# Side-chain substitutions in a minibinder against a Planctomycetia protein

The site on this carboxypeptidase regulatory-like domain-containing protein from Planctomycetia poses a problem of mixed chemistry. Its strands place phenylalanines among polar and acidic side chains, and its loops contribute prolines and leucines. A binder has to cover nonpolar surface while giving new partners to the polar groups that it shields from water.

Target sequence: MTLVGVRDKVGLGPILLVALLLGCSGDTGPQRYRVSGTVTHQGTPVPIGTIQFTPDASQGNSGPPAFSDIKDGKYDTDVTGKGFIGGPHIVAVDAFSGQNIDPDLLPSGKPLLLGYQKAFDLPKNQDVTLDLELTAK

Starting minibinder, 65 residues: VDFVDFFKYQLKQMIKALKYFLYIKKKGGDDGDEEDAEQLIQYLVKKFINFIKQFIQALFYDLKQ

The two are predicted to dock like this:
């Protein structure tokens, strides 16, 4: 960026972040797979939301999370996110109404359900379709 | 690289939730939403704690390589 007018001189934070990003260049990491599907709340497709798949550390799993936007009740990690690794995960969903009452403060509309979570075991070697019905609240 | 995109994404979602809290507080004279605001504060705190945990785990994961 133009705000950093000097070469590699003092930017300890940026240099550290770049070095970490470059350190994982091999194919030794876990394979990622696509997850896609539908999300409904009380039988209705969720208009806008987010879905996230976090490896469940309490069950010994680790690694980067998968995520995607939800739009019109559908999500696809290959379209708007990153895919999953296999094994146990915690799925987290935040659902919004999509009614733009205030474009600055409510860009996705009033929340329908925040903080939905459910545990899933994801397959280790294939893409998956996972349909969710949000049952909380 | 992947962790950076994920953290930017999470930060945007946290900002949306904070904006909703400010909207409720601005409309507080409207009544009725105090329990929604309390639930939203608990959600925001939990989400922020999880964000910090995930950030620390990503740093340790990269350091262990």
């Amino acid at each position: 960026m133009t705000l950093v007018g000097v070469r590699d001189k003092v930017g300890l934070g940026p240099i550290l972040l770049v070095a970490l990003l470059l350190g994982c260049s091999g194919d030794t990491g876990p394979q990622r797979y696509r997850v896609s599907g539908t999300v409904t709340h009380q039988g209705t497709p969720v208009p806008i939301g987010t879905i996230q798949f976090t490896p469940d550390a309490s069950q010994g799993n680790s690694g980067p999370p998968a995520f995607s936007d939800i739009k019109d009740g559908k999500y696809d990690t290959d379209v708007t996110g990153k895919g999953f690794i296999g094994g146990p995960h915690i799925v987290a969903v935040d659902a919004f109404s999509g009614q733009n009452i205030d474009p600055d403060l409510l860009p996705s509309g009033k929340p329908l359900l925040l903080g939905y979570q459910k545990a899933f075991d994801l397959p280790k070697n294939q893409d998956v379709t996972l349909d969710l019905e949000l049952t909380a609240k | 690289v992947d962790f950076v995109d994920f953290f930017k994404y999470q930060l945007k979602q946290m900002i949306k939730a904070l904006k909703y809290f400010l909207y409720i507080k601005k409309k507080g004279g409207d009544d009725g939403d105090e329990e929604d605001a309390e639930q939203l504060i608990q959600y925001l705190v939990k989400k922020f704690i999880n964000f910090i945990k995930q950030f620390i785990q990503a740093l340790f994961y990269d350091l262990k390589q």

All structures and binding effects described here are computed predictions, not measurements.

In the starting model, the binder's first helix supplies most of the interface, and its second helix meets target Asp94, Leu114 and Gly115. Each mutant is made from and compared with the reference, the best design so far. Target residues are labelled as such; all others belong to the binder.

## Phe3 to Arg, Gln13 to Arg, Tyr23 to His

For phenylalanine 3 to arginine, glutamine 13 to arginine and tyrosine 23 to histidine, the predicted effect on binding is unfavorable. In the reference, Phe3 rests on target Pro64 and Pro65, Gln13 on target Thr50, and Tyr23 on target Asp102, Leu105 and Leu106. The mutant cannot be placed reliably, so poorer nonpolar packing is only a possible explanation.

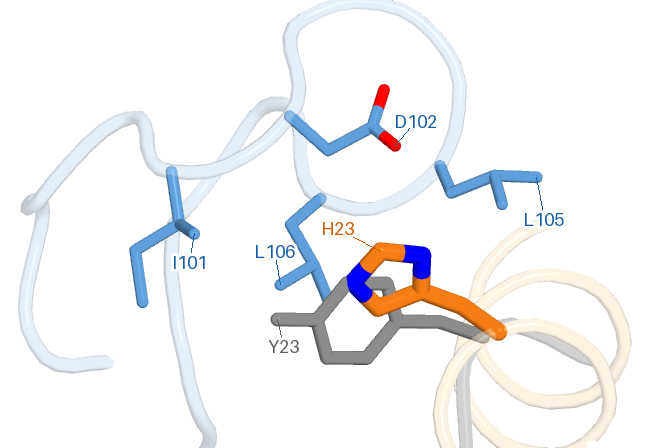
Tyrosine 23 (gray) to histidine (orange), overlaid on the reference pose, with target Ile101, Asp102, Leu105 and Leu106 in blue. Only one of the repeated predictions is pictured each time, with dashes for its possible hydrogen bonds; the text goes by what most predictions agree on, which may be fewer bonds.

## Tyr43 to Lys

Tyrosine 43 to lysine appears to impair modelled binding. Tyr43 hydrogen-bonds to target Asp94 and lies against target Leu114 and Gly115. Lysine could in principle pair with the aspartate, but no dependable complex emerges, suggesting that charge cannot replace the ring and hydroxyl.

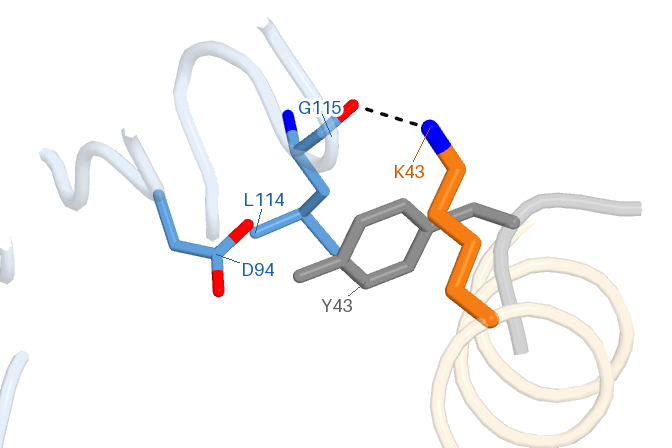
Tyrosine 43 to lysine, with target Asp94, Leu114 and Gly115.

## Gln10 to Asn, Tyr61 to Ile

Combining glutamine 10 to asparagine with tyrosine 61 to isoleucine compromises predicted affinity. Gln10 hydrogen-bonds to target Gln52, while Tyr61 only grazes target Pro30. The shorter asparagine may fall short of its partner, but the mutant's placement is uncertain and neither substitution is isolated.

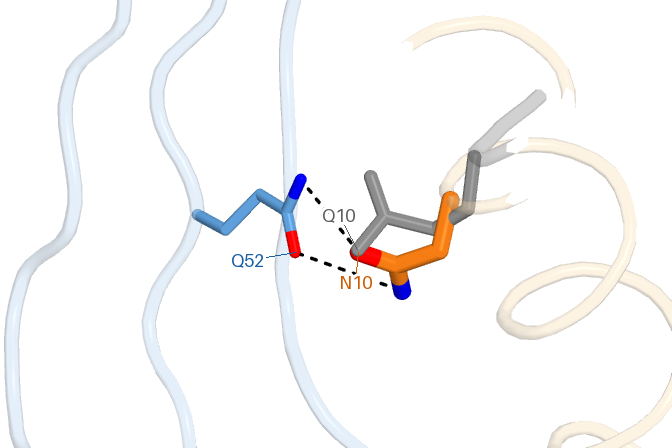
Glutamine 10 to asparagine, with target Gln52.

## Lys19 to Leu, Tyr23 to Phe

Relative to the reference, lysine 19 to leucine with tyrosine 23 to phenylalanine is predicted to disfavor complex formation. Both original residues touch target Leu105, and Tyr23 also reaches target Asp102 and Leu106. More hydrophobic side chains might seem suited to these leucines, and without a reliable model of the mutant complex the result remains unexplained.

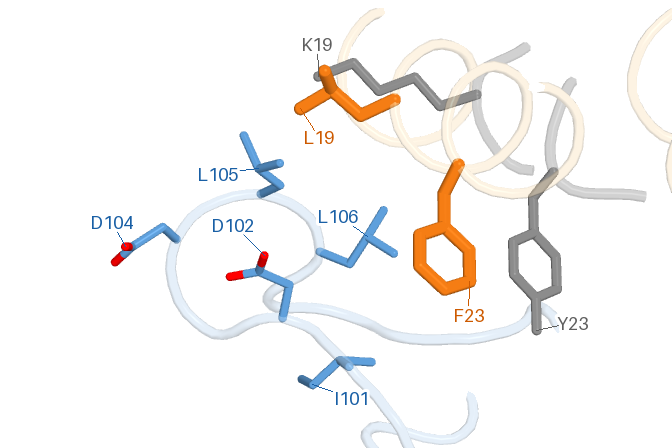
Lysine 19 to leucine and tyrosine 23 to phenylalanine, with target Asp102, Leu105 and Leu106.

## Phe3 to Ile, Phe6 to Ala, Lys19 to Arg

The computed verdict on phenylalanine 3 to isoleucine, phenylalanine 6 to alanine and lysine 19 to arginine is unfavorable. The phenylalanines together cover target Gln52, Pro64, Pro65 and Phe67, and Lys19 meets target Leu105. Removing both rings plausibly costs packing, although the mutant's binding mode is unresolved.

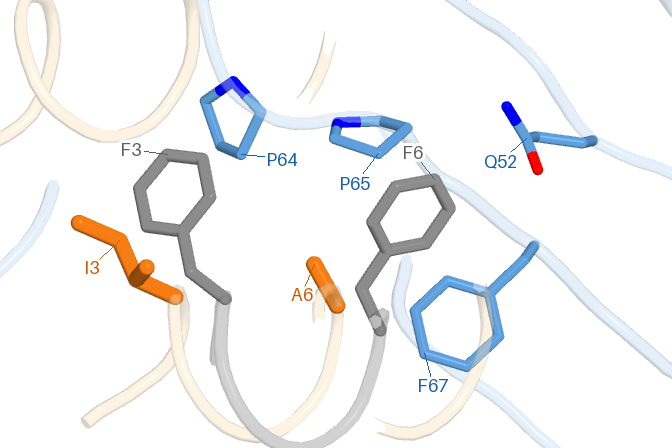
Phenylalanine 3 to isoleucine and phenylalanine 6 to alanine, with target Gln52, Pro64, Pro65 and Phe67.

## Lys47 to Asn

Lysine 47 to asparagine appears to have little effect on predicted binding. Lys47 forms a salt bridge with target Asp94, whereas Asn47 has no lasting partner. This ion pair may barely repay the cost of displacing water. The starting design remains the reference.

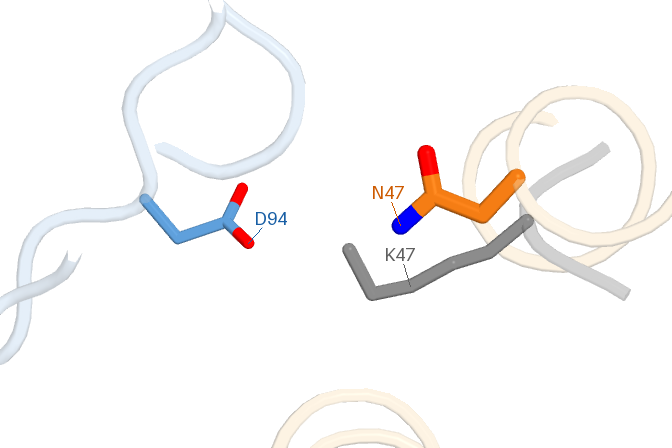
Lysine 47 to asparagine, with target Asp94.

## Phe6 to Trp, Tyr23 to Trp, Asp62 to Trp

Changing phenylalanine 6, tyrosine 23 and aspartate 62 to tryptophan leaves predicted affinity about the same. Trp6 keeps target Pro65 and Phe67 but loses target Gln52, Trp23 adds target Lys110, and Trp62 newly reaches target Leu20. Gln54 also engages target Gln52 and Thr54. The added contacts bring no net benefit, and the mutant is set aside.

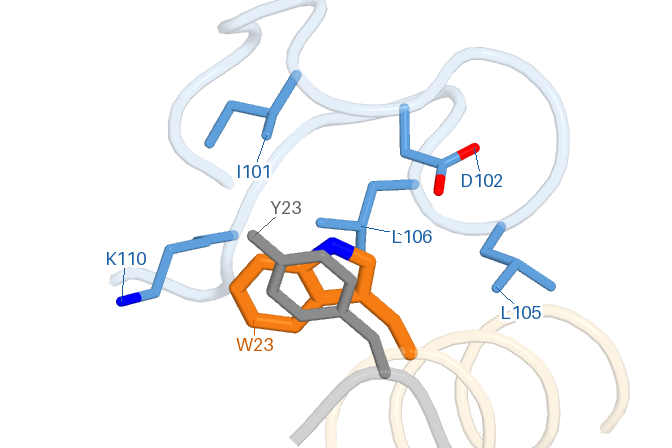
Tyrosine 23 to tryptophan, with target Asp102, Leu105, Leu106 and Lys110.

## Gln10 to Met, Tyr23 to Phe, Asp62 to His

Together, glutamine 10 to methionine, tyrosine 23 to phenylalanine and aspartate 62 to histidine are expected to disfavor complex formation. Methionine lacks the amide that bonds to target Gln52, and phenylalanine removes the hydroxyl from a residue beside target Asp102. Asp62 has no persistent contact to lose. Either polar loss could matter, but no trustworthy pose distinguishes them.

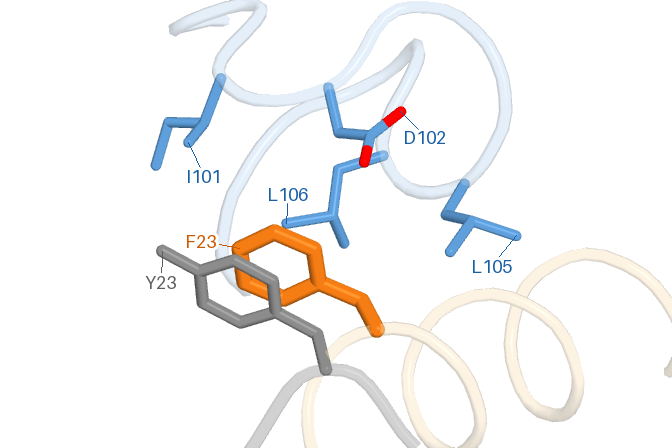
Tyrosine 23 to phenylalanine, with target Ile101, Asp102, Leu105 and Leu106.

## Lys8 to Arg, Ala17 to Leu, Leu59 to Val

For lysine 8 to arginine, alanine 17 to leucine and leucine 59 to valine, the binding prediction is favorable. Ala17 makes no stable contact, whereas Leu17 reaches target Phe96 and Leu114, a nonpolar pair suited to its longer side chain. Lys16 also settles against target Phe96, and Tyr43 gains a hydrogen bond to the backbone of target Gly115. Positions 8 and 59 have no steady partners before or after. This mutant becomes the reference.

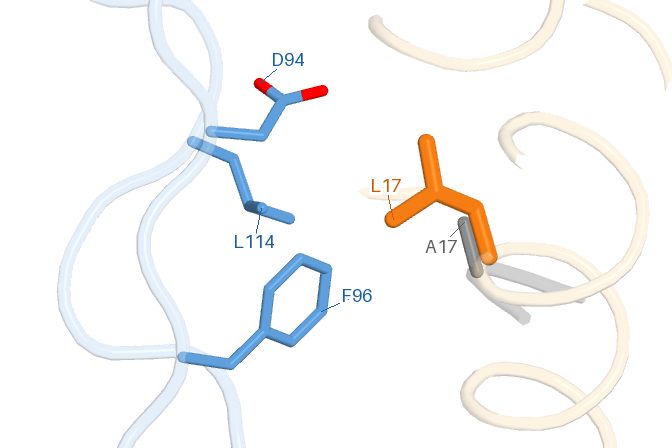
Alanine 17 to leucine, with target Asp94, Phe96 and Leu114.

## Lys19 to Pro, Tyr61 to His, Asp62 to Lys

Lysine 19 to proline, tyrosine 61 to histidine and aspartate 62 to lysine together appear to impair computed binding. In the current reference, Lys19 touches target Leu105, Tyr61 lies along target Ser62, Gly63 and Pro64, and Asp62 is unengaged. Proline may disrupt the first helix, but the mutant has no well-defined placement to confirm this.

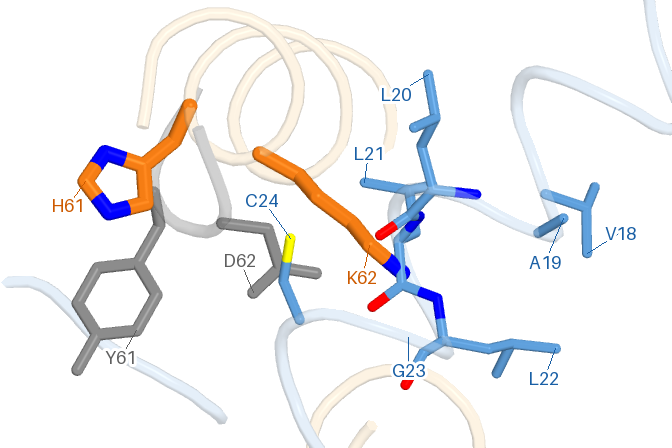
Tyrosine 61 to histidine and aspartate 62 to lysine, overlaid on the reference pose, with target Val18 through Cys24.

## Leu17 to Ala

Reverting leucine 17 to alanine compromises predicted affinity. Its packing against target Phe96 and Leu114 disappears, as does the hydrogen bond from Tyr43 to target Gly115. Because Arg8 and Val59 remain, this mutant isolates a contribution from Leu17, probably through burial of that nonpolar patch. The leucine stays.

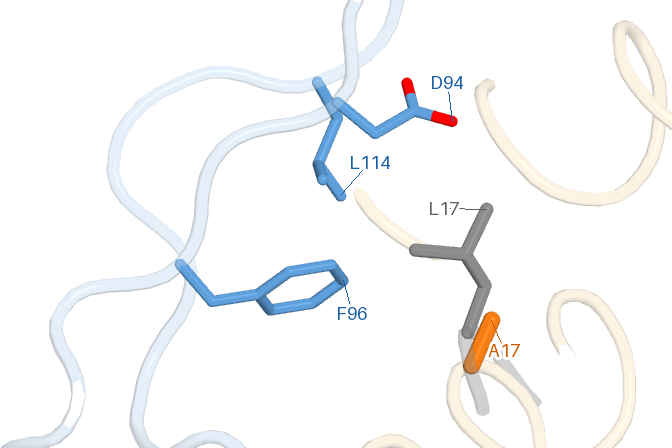
Leucine 17 to alanine, with target Asp94, Phe96 and Leu114.

## Leu22 to Ile, Lys47 to Arg

Relative to the reference, leucine 22 to isoleucine with lysine 47 to arginine is predicted to favor complex formation strongly. Ile22 sits against target Leu105, which the leucine only brushes. Arg47 retains the salt bridge with target Asp94, perhaps with better geometry, since a guanidinium group can engage both carboxylate oxygens. Elsewhere, Val1, Tyr23 and Phe55 gain contacts with target Ser25, Asp102 and Leu22, respectively. Neither substitution can be credited alone, and both are carried forward.

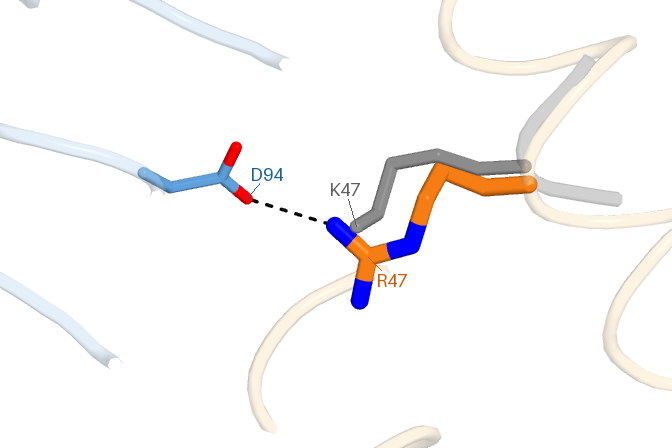
Lysine 47 to arginine, with target Asp94.

## Val1 to Ser

The computed effect of valine 1 to serine on binding is favorable. Val1 hydrogen-bonds through its backbone to target Ser25 and touches target Pro64. Ser1 instead lies against target Gly23, while Asp2 takes up target Pro64 and forms a backbone hydrogen bond to target Arg32. Tyr23, Phe55 and Asp62 lose contacts, so the gain is not simply explained, although a smaller residue may let the terminus settle better. Ser1 joins the reference.

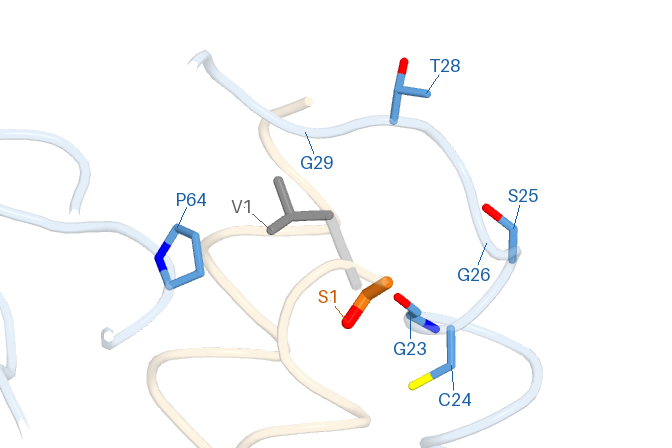
Valine 1 to serine, with target Gly23, Ser25 and Pro64.

## Tyr20 to His, Ile22 to Val, Tyr61 to Lys

Tyrosine 20 to histidine, isoleucine 22 to valine and tyrosine 61 to lysine appear to impair predicted binding severely. His20 still meets target Leu106 and Pro111, and Val22 still meets target Leu105. Lys61, however, loses target Pro64 and only skims target Ser62 and Gly63. Loss of the ring there is a plausible cause, though the other two residues also offer less nonpolar surface.

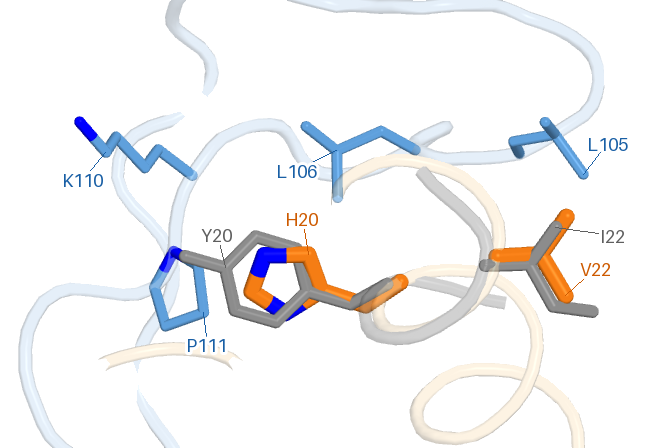
Tyrosine 20 to histidine and isoleucine 22 to valine, with target Leu105, Leu106, Lys110 and Pro111.

## Phe3 to Leu, Phe6 to Met, Tyr20 to Ile

Combining phenylalanine 3 to leucine, phenylalanine 6 to methionine and tyrosine 20 to isoleucine greatly compromises predicted affinity. Leu3 loses target Gly63, Pro64 and Pro65, and Met6 keeps target Pro65 but loses target Gln52 and Phe67. Ile20 preserves the tyrosine's contacts and adds target Phe96. The losses point toward positions 3 and 6, where flat rings probably fit the prolines better, but the substitutions are not separated.

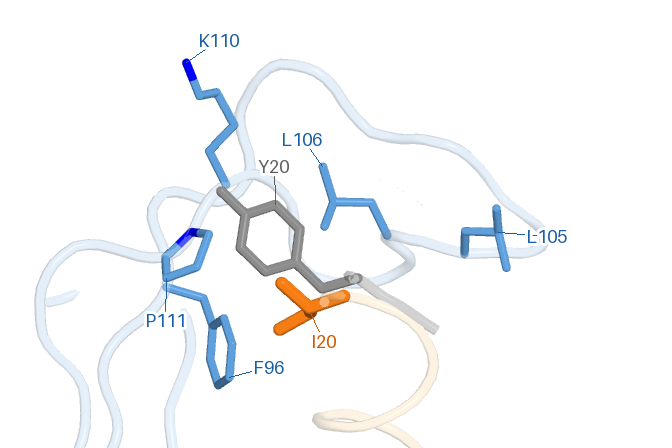
Tyrosine 20 to isoleucine, with target Phe96, Leu106 and Pro111.

## Ile22 to Asn

Isoleucine 22 to asparagine seems to leave modelled complex formation essentially unaffected. Asn22 lets go of target Leu105, while Lys19 gains a hydrogen bond to the backbone of target Pro103 and packing against target Pro107. Either these compensate, or Ile22 contributes little and the earlier gain owes more to Arg47. The reference keeps Ile22.

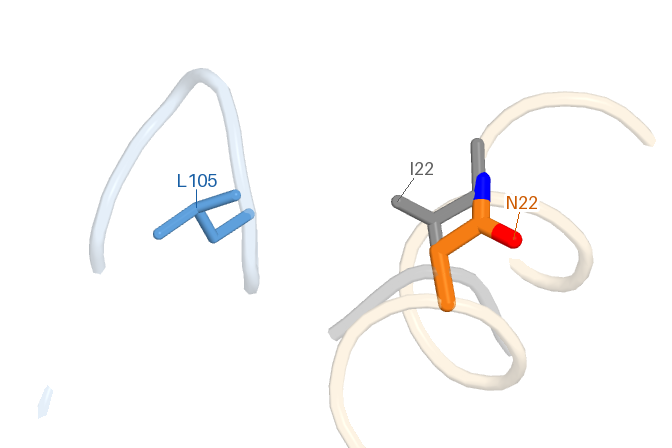
Isoleucine 22 to asparagine, with target Leu105.

## Tyr20 to Met, Gln57 to Glu

For tyrosine 20 to methionine with glutamine 57 to glutamate, the binding prediction is neutral. Met20 retains target Leu106 and Pro111, adds target Phe96, and forms a backbone hydrogen bond with target Leu105. Residue 57 makes only glancing contact with target Ala57 in either form. Nonpolar bulk may therefore suffice at position 20. The reference is unchanged.

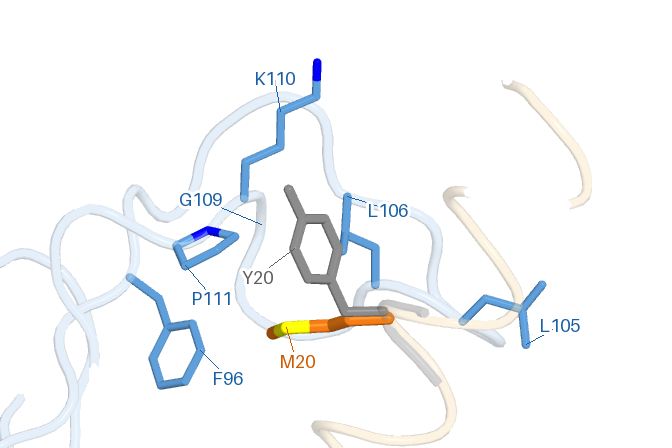
Tyrosine 20 to methionine, with target Phe96, Leu105, Leu106 and Pro111.

## Ala58 to Gln, Tyr61 to Trp

Alanine 58 to glutamine with tyrosine 61 to tryptophan appears to weaken computed binding. Gln58 newly touches target Pro64, and Trp61 adds target Pro30 and Ile85 to the tyrosine's contacts. Meanwhile, Phe3 loses target Gly63, and Asp2 trades its packing and backbone hydrogen bond for salt bridges with target Arg32 and Lys82. The added bulk may crowd the binder's amino terminus, which shares this target loop.

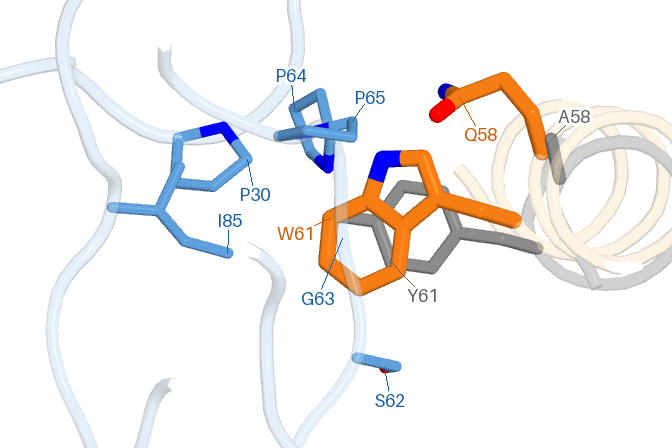
Alanine 58 to glutamine and tyrosine 61 to tryptophan, with target Pro30, Ser62 through Pro65, and Ile85.

## Tyr9 to Phe, Tyr43 to Leu, Tyr61 to Phe

Together, tyrosine 9 to phenylalanine, tyrosine 43 to leucine and tyrosine 61 to phenylalanine sharply reduce predicted affinity. Phe9 still covers target Thr50 and Phe67 but loses the hydrogen bonds to target Asp69 and the backbone of target Ser68. Leu43 keeps only target Leu114, giving up the bonds to target Asp94 and Gly115, and Leu17 slips off target Phe96. Phe61 preserves the tyrosine's contacts, so the changes at positions 9 and 43 are the likelier causes.

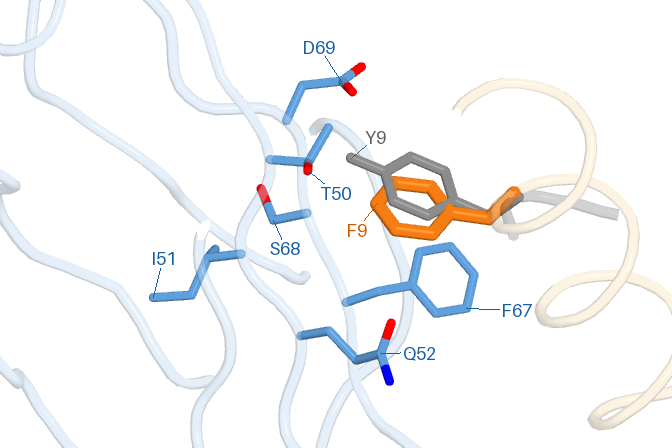
Tyrosine 9 to phenylalanine, with target Thr50, Phe67, Ser68 and Asp69.

## The final design and the target's preferences

The best design carries valine 1 to serine, lysine 8 to arginine, alanine 17 to leucine, leucine 22 to isoleucine, lysine 47 to arginine and leucine 59 to valine. It is predicted to bind far better than the starting design, and its interface is modelled with confidence.

Final sequence: SDFVDFFRYQLKQMIKLLKYFIYIKKKGGDDGDEEDAEQLIQYLVKRFINFIKQFIQAVFYDLKQ

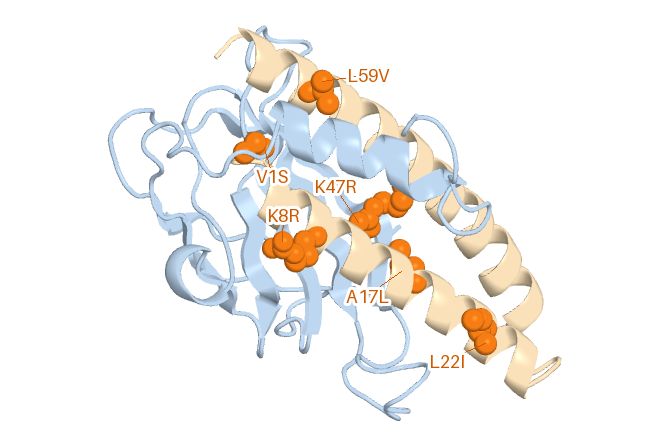
The final complex, with the target pale blue, the binder pale orange and the side chains that differ from the start as orange spheres.

The predictions favor leucine over alanine at position 17, against target Phe96 and Leu114, and serine over valine at position 1. They also favor tyrosine at position 43, which combines packing with hydrogen bonds to target Asp94 and Gly115. Single substitutions support each of these choices.

Evidence from combined substitutions is less direct. It points to aromatic rings at positions 3, 6 and 61 around target Pro64 and Pro65, tyrosine at position 9 for target Ser68 and Asp69, glutamine at position 10 for target Gln52, and arginine at position 47 for target Asp94. The loop around target Leu105 and Leu106 allows some latitude, accepting methionine at position 20, asparagine at 22 or tryptophan at 23.

The predictions discourage replacing interface rings with small or charged side chains, stripping hydrogen-bonding groups from positions 9, 10 and 43, and enlarging positions 58 and 61 together.